# Reviewing a nanobody against an ArnR1-like winged helix-turn-helix protein

A lone tryptophan sits near the C-terminus of the target, an ArnR1-like winged helix-turn-helix domain-containing protein from a Thorarchaeota archaeon. The binder, a 117-residue nanobody, starts out touching this ring and nearby helices. All structures and binding effects here are computed, not measured in a laboratory.

Target sequence: MESSESSTIATFSAETIRHLIGGMGIELLSLIQQGCVNDYELKRYSSITQGCLDVKIPLLKTLSLLTGDSDGYEITALGETFLQRVLGWED

Starting nanobody: DVQLVESGGGVVQPGGSLRLSCVASGYTSSLIVIGWYRQAPGKEREKVAHIFSSGGTIYADSAKGRFTISRDESKNTVYLQMNSLRPEDTAAYYCRAQGLSPSEDYWGQGTLVTVSS

Predicted structure:
Amino acid sequence: MESSESSTIATFSAETIRHLIGGMGIELLSLIQQGCVNDYELKRYSSITQGCLDVKIPLLKTLSLLTGDSDGYEITALGETFLQRVLGWED
Amino acid sequence: DVQLVESGGGVVQPGGSLRLSCVASGYTSSLIVIGWYRQAPGKEREKVAHIFSSGGTIYADSAKGRFTISRDESKNTVYLQMNSLRPEDTAAYYCRAQGLSPSEDYWGQGTLVTVSS
């Protein structure tokens, strides 16, 4: 991963990212952090559709908040920091 | 603006159950998540459980397996069913609702739960 992509994430405010990914994006990150790490589990424990995953997951990856693929997502350290900042759910 | 009113707190023996309710009113359509926090005397406020608009739920480790968060959209009400209560669950329980904007961050007044014999 190039440092320029990390700098891009560092230049966006949490509020800007919050609006870019929306409530659904925040929900996806939170479920993945909690242990719902694949498309099957995400759809089983919410009303999130495959169509929504196909749109939101690439966006989350582009923002470096998420890594992995449909069989095993993992929230990044940046993603954990983002959730803590916007929702106050750390720990 | 959104207002949150908690109810359902009370005194219960260890092993007992309570159901807390949080009724949301006002401009609730922009909310993305509603949840419960608690604060015991002399301790920091801690998260308990949250429910998102798509139905996803998040639980703190201390709540998993004993507490269930749920929603009745027709009543704009979020519930926390608390089972197998322990003395360490004694706290003021607060409802919190958040929208997409940082200014959309609302707290209820709290409801007291006491677990003692």

Numbering runs sequentially along each chain, not by an antibody scheme. Replacements are always in the binder. Each mutant is built on and compared with the reference, the best design up to that point.

## p.Ile58Lys/p.Leu100Gly

Ile58 in CDR2 lies against target Ser30, Leu31, Gln34 and Trp89. Leu100 in CDR3 covers target Arg18, His19 and Gly22, and its backbone hydrogen-bonds to Arg18. The predicted consequence for complex formation is a large loss. No reliable pose emerges. Adding charge to one hydrophobic contact or stripping the other could be responsible.

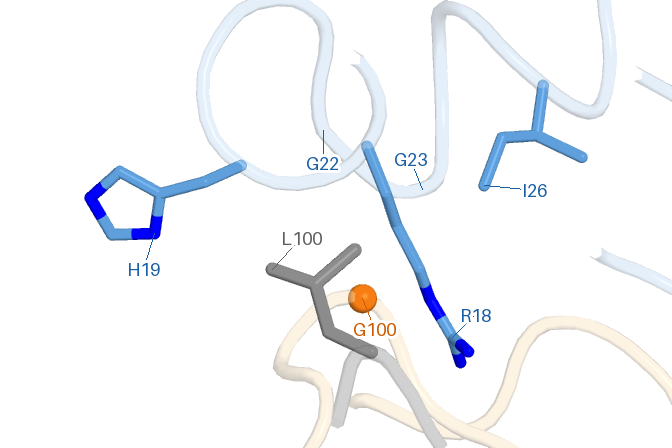
p.Leu100Gly near target Arg18, His19 and Gly22, with the old side chain gray, the new residue orange and the target blue. In every panel, a dashed line is a polar contact in that particular model; the text follows the consensus of the predictions, so the two can differ.

## p.Phe52Leu/p.Arg96Asn/p.Leu100Ile

Phe52 in CDR2 rests on target Ile26, Glu27, Ser30 and Trp89, Arg96 in CDR3 hydrogen-bonds to the target's Leu87 backbone, and Leu100 sits by target Arg18. This mutant will presumably bind far more weakly than the reference. Its placement is uncertain. Leucine lacks the flat ring and asparagine lacks arginine's reach, but no replacement can be singled out.

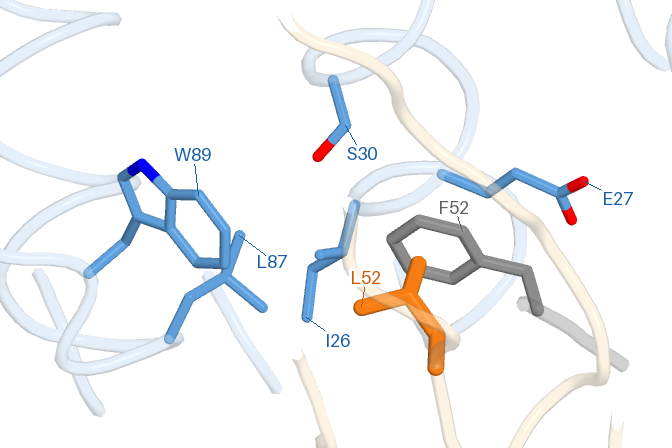
p.Phe52Leu beside target Ile26, Glu27, Ser30 and Trp89.

## p.Ile32Asn

Ile32 in CDR1 touches target Gly23. Put simply, asparagine is predicted to make the binder stick much less tightly. The model settles on no dependable complex. Glycine leaves a bare patch of helix, which probably suits a nonpolar cover better than an amide.

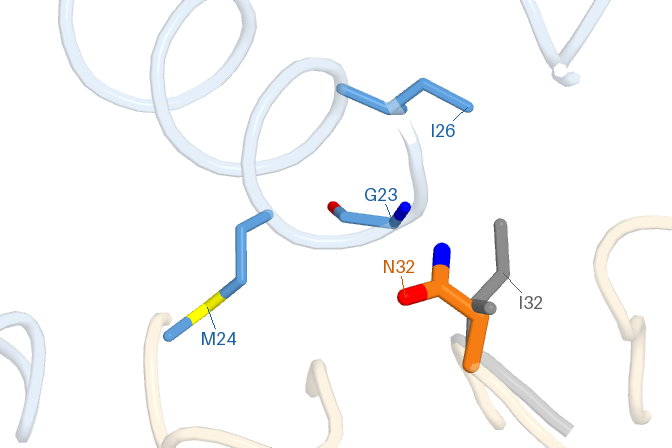
p.Ile32Asn near target Gly23, Met24 and Ile26.

## p.Phe52Pro/p.Leu100Ile

Phe52 lies over target Ile26 and Glu27, and Leu100 over target Arg18 and His19. This pair sharply weakens predicted affinity. There is no trustworthy pose to inspect. Proline removes the aromatic ring and may distort CDR2, although isoleucine could contribute.

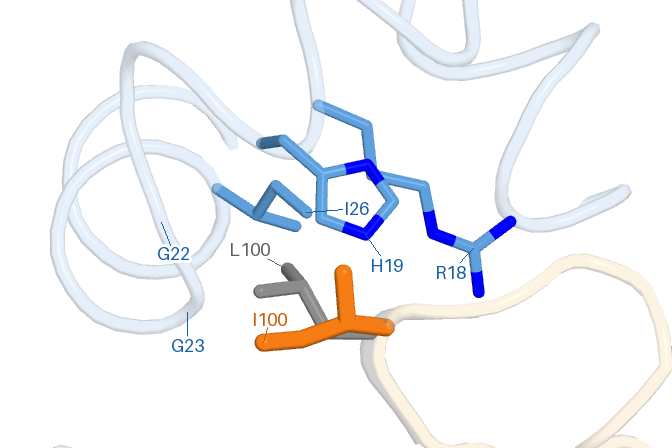
p.Leu100Ile, overlaid on the earlier pose, near target Arg18, His19 and Gly22.

## p.Phe52Ser/p.Gly56Glu

Both CDR2 positions meet target Glu27, Phe52 with its side chain and Gly56 through a backbone hydrogen bond. In predicted binding, the advantage goes to the reference by far. The mutant has no clear docking position. Serine probably leaves a gap, and the new glutamate may repel Glu27.

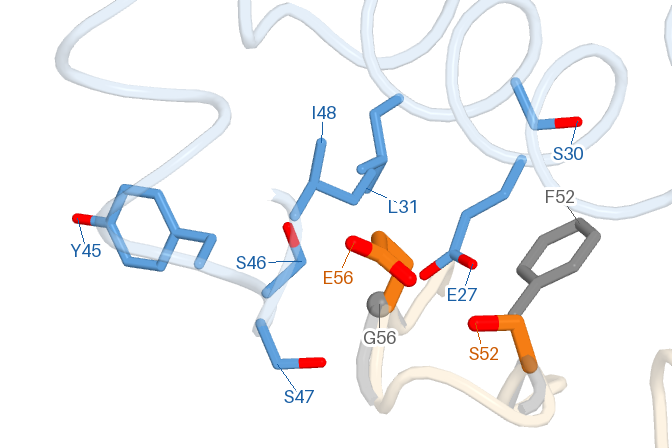
p.Phe52Ser/p.Gly56Glu, overlaid on the earlier pose, near target Glu27, Ser30 and Tyr45.

## p.Phe52Trp

Here only Phe52 changes, at its seat among target Ile26, Glu27, Ser30 and Trp89. The computed effect on complex formation is a large loss. No convincing pose is found. Aromatic character is evidently not enough, and the indole may be too bulky.

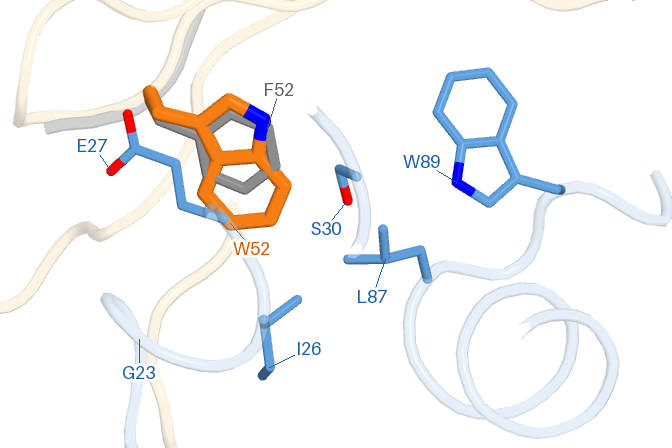
p.Phe52Trp among target Ile26, Glu27, Ser30, Leu87 and Trp89.

## p.Gly55Arg/p.Ile58Val/p.Pro102Glu

In CDR2, Gly55 grazes target Glu27 and Tyr45, while Ile58 spans target Ser30, Leu31, Gln34 and Trp89. Pro102 in CDR3 touches target Glu15. The mutant is expected to bind more strongly and becomes the reference.

Arg55 remains peripheral, and Val58 keeps only Ser30 and Gln34. Glu102 contacts Glu15 and Arg18, despite sharing Glu15's charge. The backbone of binder Thr57 gains a hydrogen bond to Gln34, while binder Tyr37 loses its hydrogen bond to Trp89 and Phe52 leaves that ring. The smaller valine may let CDR2 settle closer to Gln34, but the credit cannot be divided.

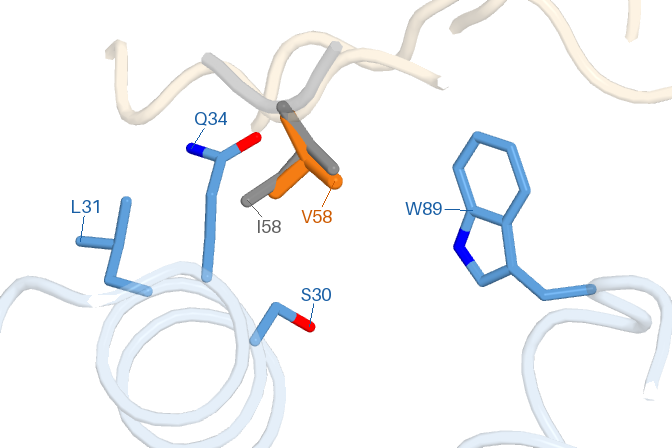
p.Ile58Val near target Ser30, Leu31, Gln34 and Trp89.

## p.Tyr59His

Tyr59 in CDR2 now hydrogen-bonds to target Gln34 through its backbone. Histidine is predicted to loosen the binder's hold greatly. That bond survives, and binder Ser54 gains contact with target Met24. However, the backbone bonds from binder Ser54 to Glu27 and Thr57 to Gln34 disappear, as does Glu102's contact with Arg18. Tyrosine may support the loop's shape.

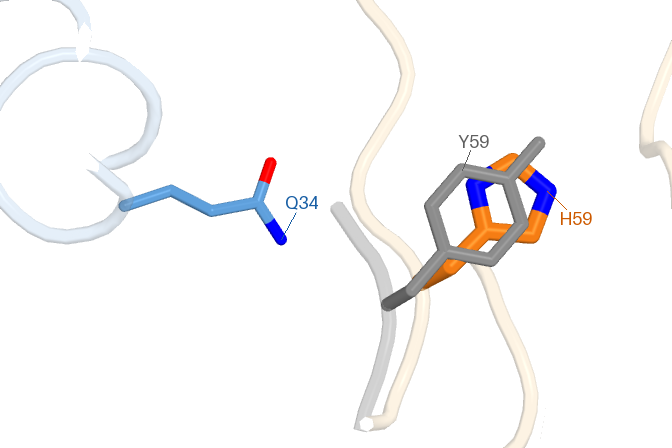
p.Tyr59His beside target Gln34.

## p.Ser54Phe

Ser54 in CDR2 hydrogen-bonds to target Glu27 through side chain and backbone, pairs with the target's Ser47 backbone and touches Ile48. Phenylalanine improves predicted affinity and is carried forward. The backbone bonds persist, and the ring lies against Met24, Glu27 and Ile48. Burying this largely nonpolar patch probably outweighs losing the hydroxyl's bond and binder Glu102's contact with Arg18.

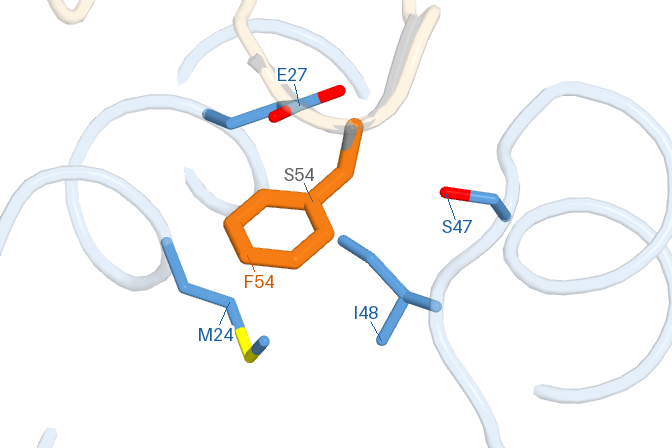
p.Ser54Phe among target Met24, Glu27, Ser47 and Ile48.

## p.Phe52Asn/p.Phe54Asn

Phe52 now contacts target Glu27, Ser30 and Leu87, and Phe54 covers target Met24, Glu27 and Ile48. Against the mutant, the reference holds a wide lead in modelled binding. No credible pose remains. Small amides probably cannot replace the rings' packing. Serine was workable at 54, which casts more suspicion on 52 without isolating it.

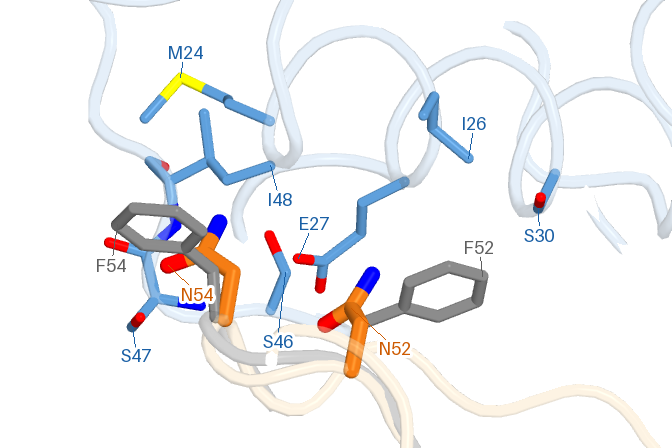
p.Phe52Asn/p.Phe54Asn, overlaid on the earlier pose, near target Met24, Glu27, Ser30 and Ile48.

## p.Gly99Ala

Gly99 in CDR3 makes a backbone hydrogen bond to target Arg18. The predicted result for the complex is a large loss. The binder cannot be placed reliably. Alanine could make the same bond, so the loop may need a conformation that favors glycine.

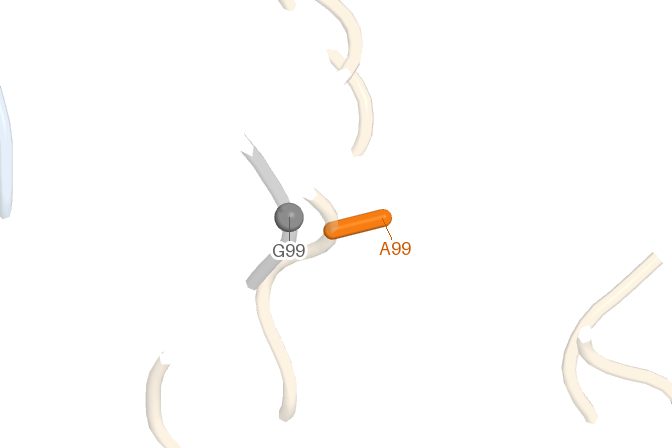
p.Gly99Ala, overlaid on the earlier pose, with no target residue close enough to draw.

## p.Ile32Tyr/p.Arg96Leu

Ile32 covers target Gly23, and Arg96 reaches the target's Leu87 backbone. This mutant will presumably bind far more weakly. Its pose is unresolved. Tyrosine may crowd the helix and leucine's side chain cannot hydrogen-bond, so either could be the cause.

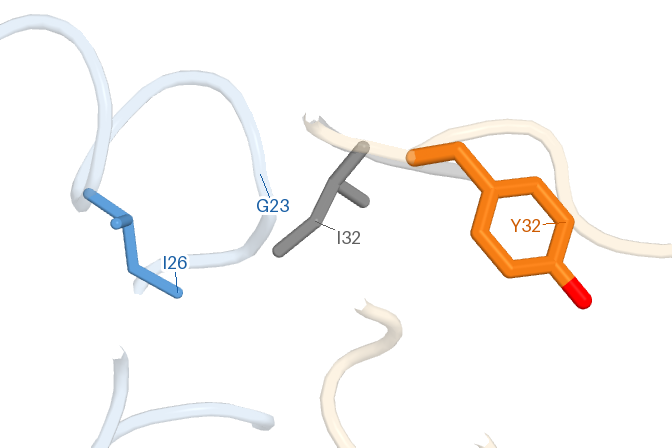
p.Ile32Tyr, overlaid on the earlier pose, near target Gly23 and Ile26.

## p.Gly56Tyr

The backbone of Gly56 hydrogen-bonds to target Glu27. With tyrosine, the binder is predicted to stick much less tightly. The bond remains, and the ring adds contacts with target Glu27, Leu31 and Gln34. Yet binder Thr57, Val58 and Tyr59 all lose their hold on Gln34, suggesting that the ring wedges this stretch away.

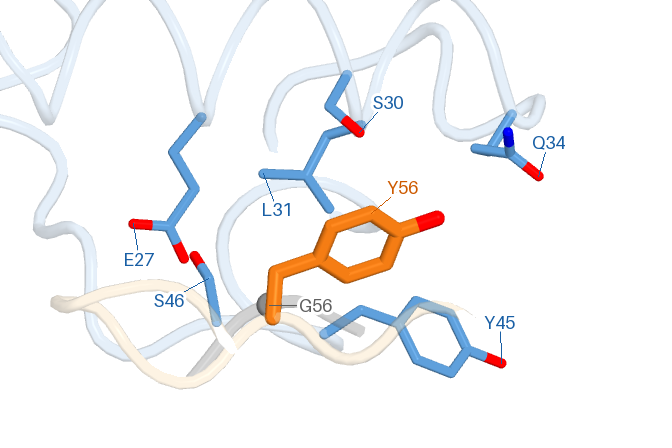
p.Gly56Tyr near target Glu27, Leu31 and Gln34.

## p.Ser53Glu

Ser53 in CDR2 only brushes target Glu27. Glutamate improves computed affinity, and this mutant becomes the reference. Glu53 has just glancing contact with target Gly23 and Glu27, while binder Gln98 stops leaning on target Leu87. These contacts do not explain the gain.

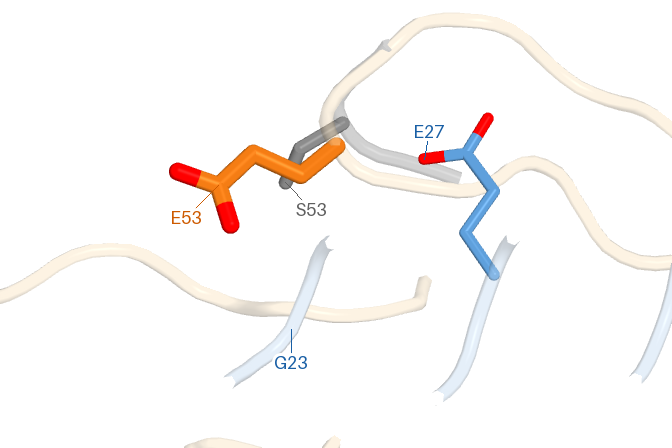
p.Ser53Glu near target Gly23 and Glu27.

## p.Leu100Val

Leu100 lies on target Arg18, His19 and Gly22, with a backbone bond to Arg18. In predicted binding, mutant and reference roughly tie, so leucine stays. Valine keeps everything except the Gly22 contact, which appears dispensable.

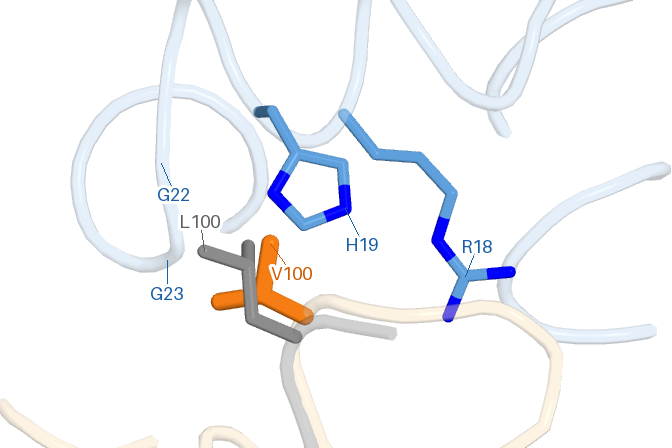
p.Leu100Val near target Arg18, His19 and Gly22.

## p.His50Asn/p.Arg55Gly

In CDR2, His50 rests against target Trp89, and the Arg55 backbone hydrogen-bonds to target Glu27. The modelled consequence is a gain in binding, and both replacements are kept. Asn50 has no stable target contact, while the restored Gly55 retains the backbone bond. In the binder's framework, Arg45 gains contact with Trp89 as Lys47 loses it. The smaller residue at 50 may let the tryptophan resettle, though neither replacement is tested alone.

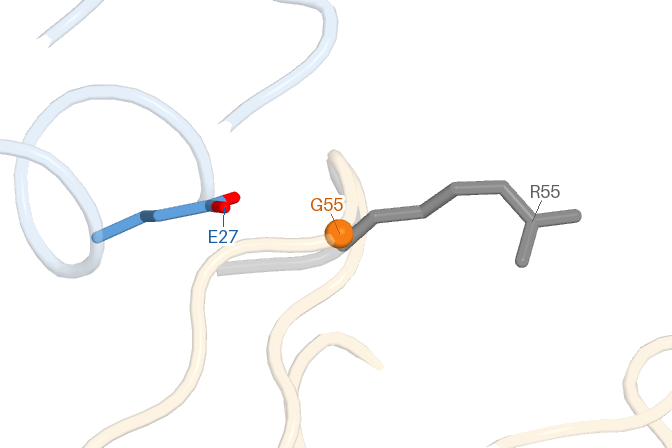
p.Arg55Gly beside target Glu27.

## The resulting design

The best design carries p.His50Asn/p.Ser53Glu/p.Ser54Phe/p.Ile58Val/p.Pro102Glu. It is predicted to bind far better than the starting nanobody, with a confidently modelled interface.

Final nanobody: DVQLVESGGGVVQPGGSLRLSCVASGYTSSLIVIGWYRQAPGKEREKVANIFEFGGTVYADSAKGRFTISRDESKNTVYLQMNSLRPEDTAAYYCRAQGLSESEDYWGQGTLVTVSS

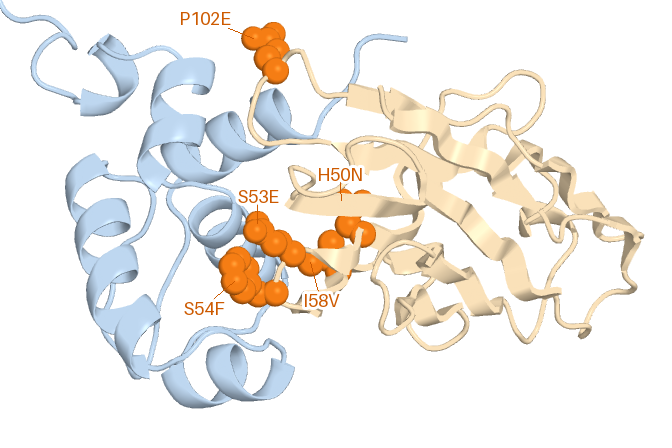
The final complex, with the target pale blue, the binder pale orange and side chains that differ from the start as orange spheres.

## What the target asks of a binder

The predictions favor a CDR2 whose backbone hydrogen-bonds to target Glu27 and Ser47 from positions 54 to 56, and to Gln34 from 57 and 59. They favor phenylalanine at 52, over target Glu27, Ser30 and Leu87, and at 54, over Met24 and Ile48. Gly56, a compact nonpolar residue at 58 and Tyr59 appear to keep this stretch seated. Glu53 helps for unclear reasons.

Elsewhere, they favor Ile32 over target Gly23, Gly99 and leucine or valine at 100 beside target Arg18, and Arg96 and Gln98 reaching the target backbone from Val86 to Gly88. Framework Tyr37, Arg45 and Trp107 surround target Trp89.

The predictions argue against tryptophan at 52, asparagine at 32, histidine at 59, alanine at 99 and bulk at 56, where added contacts come at the expense of backbone bonds to Gln34.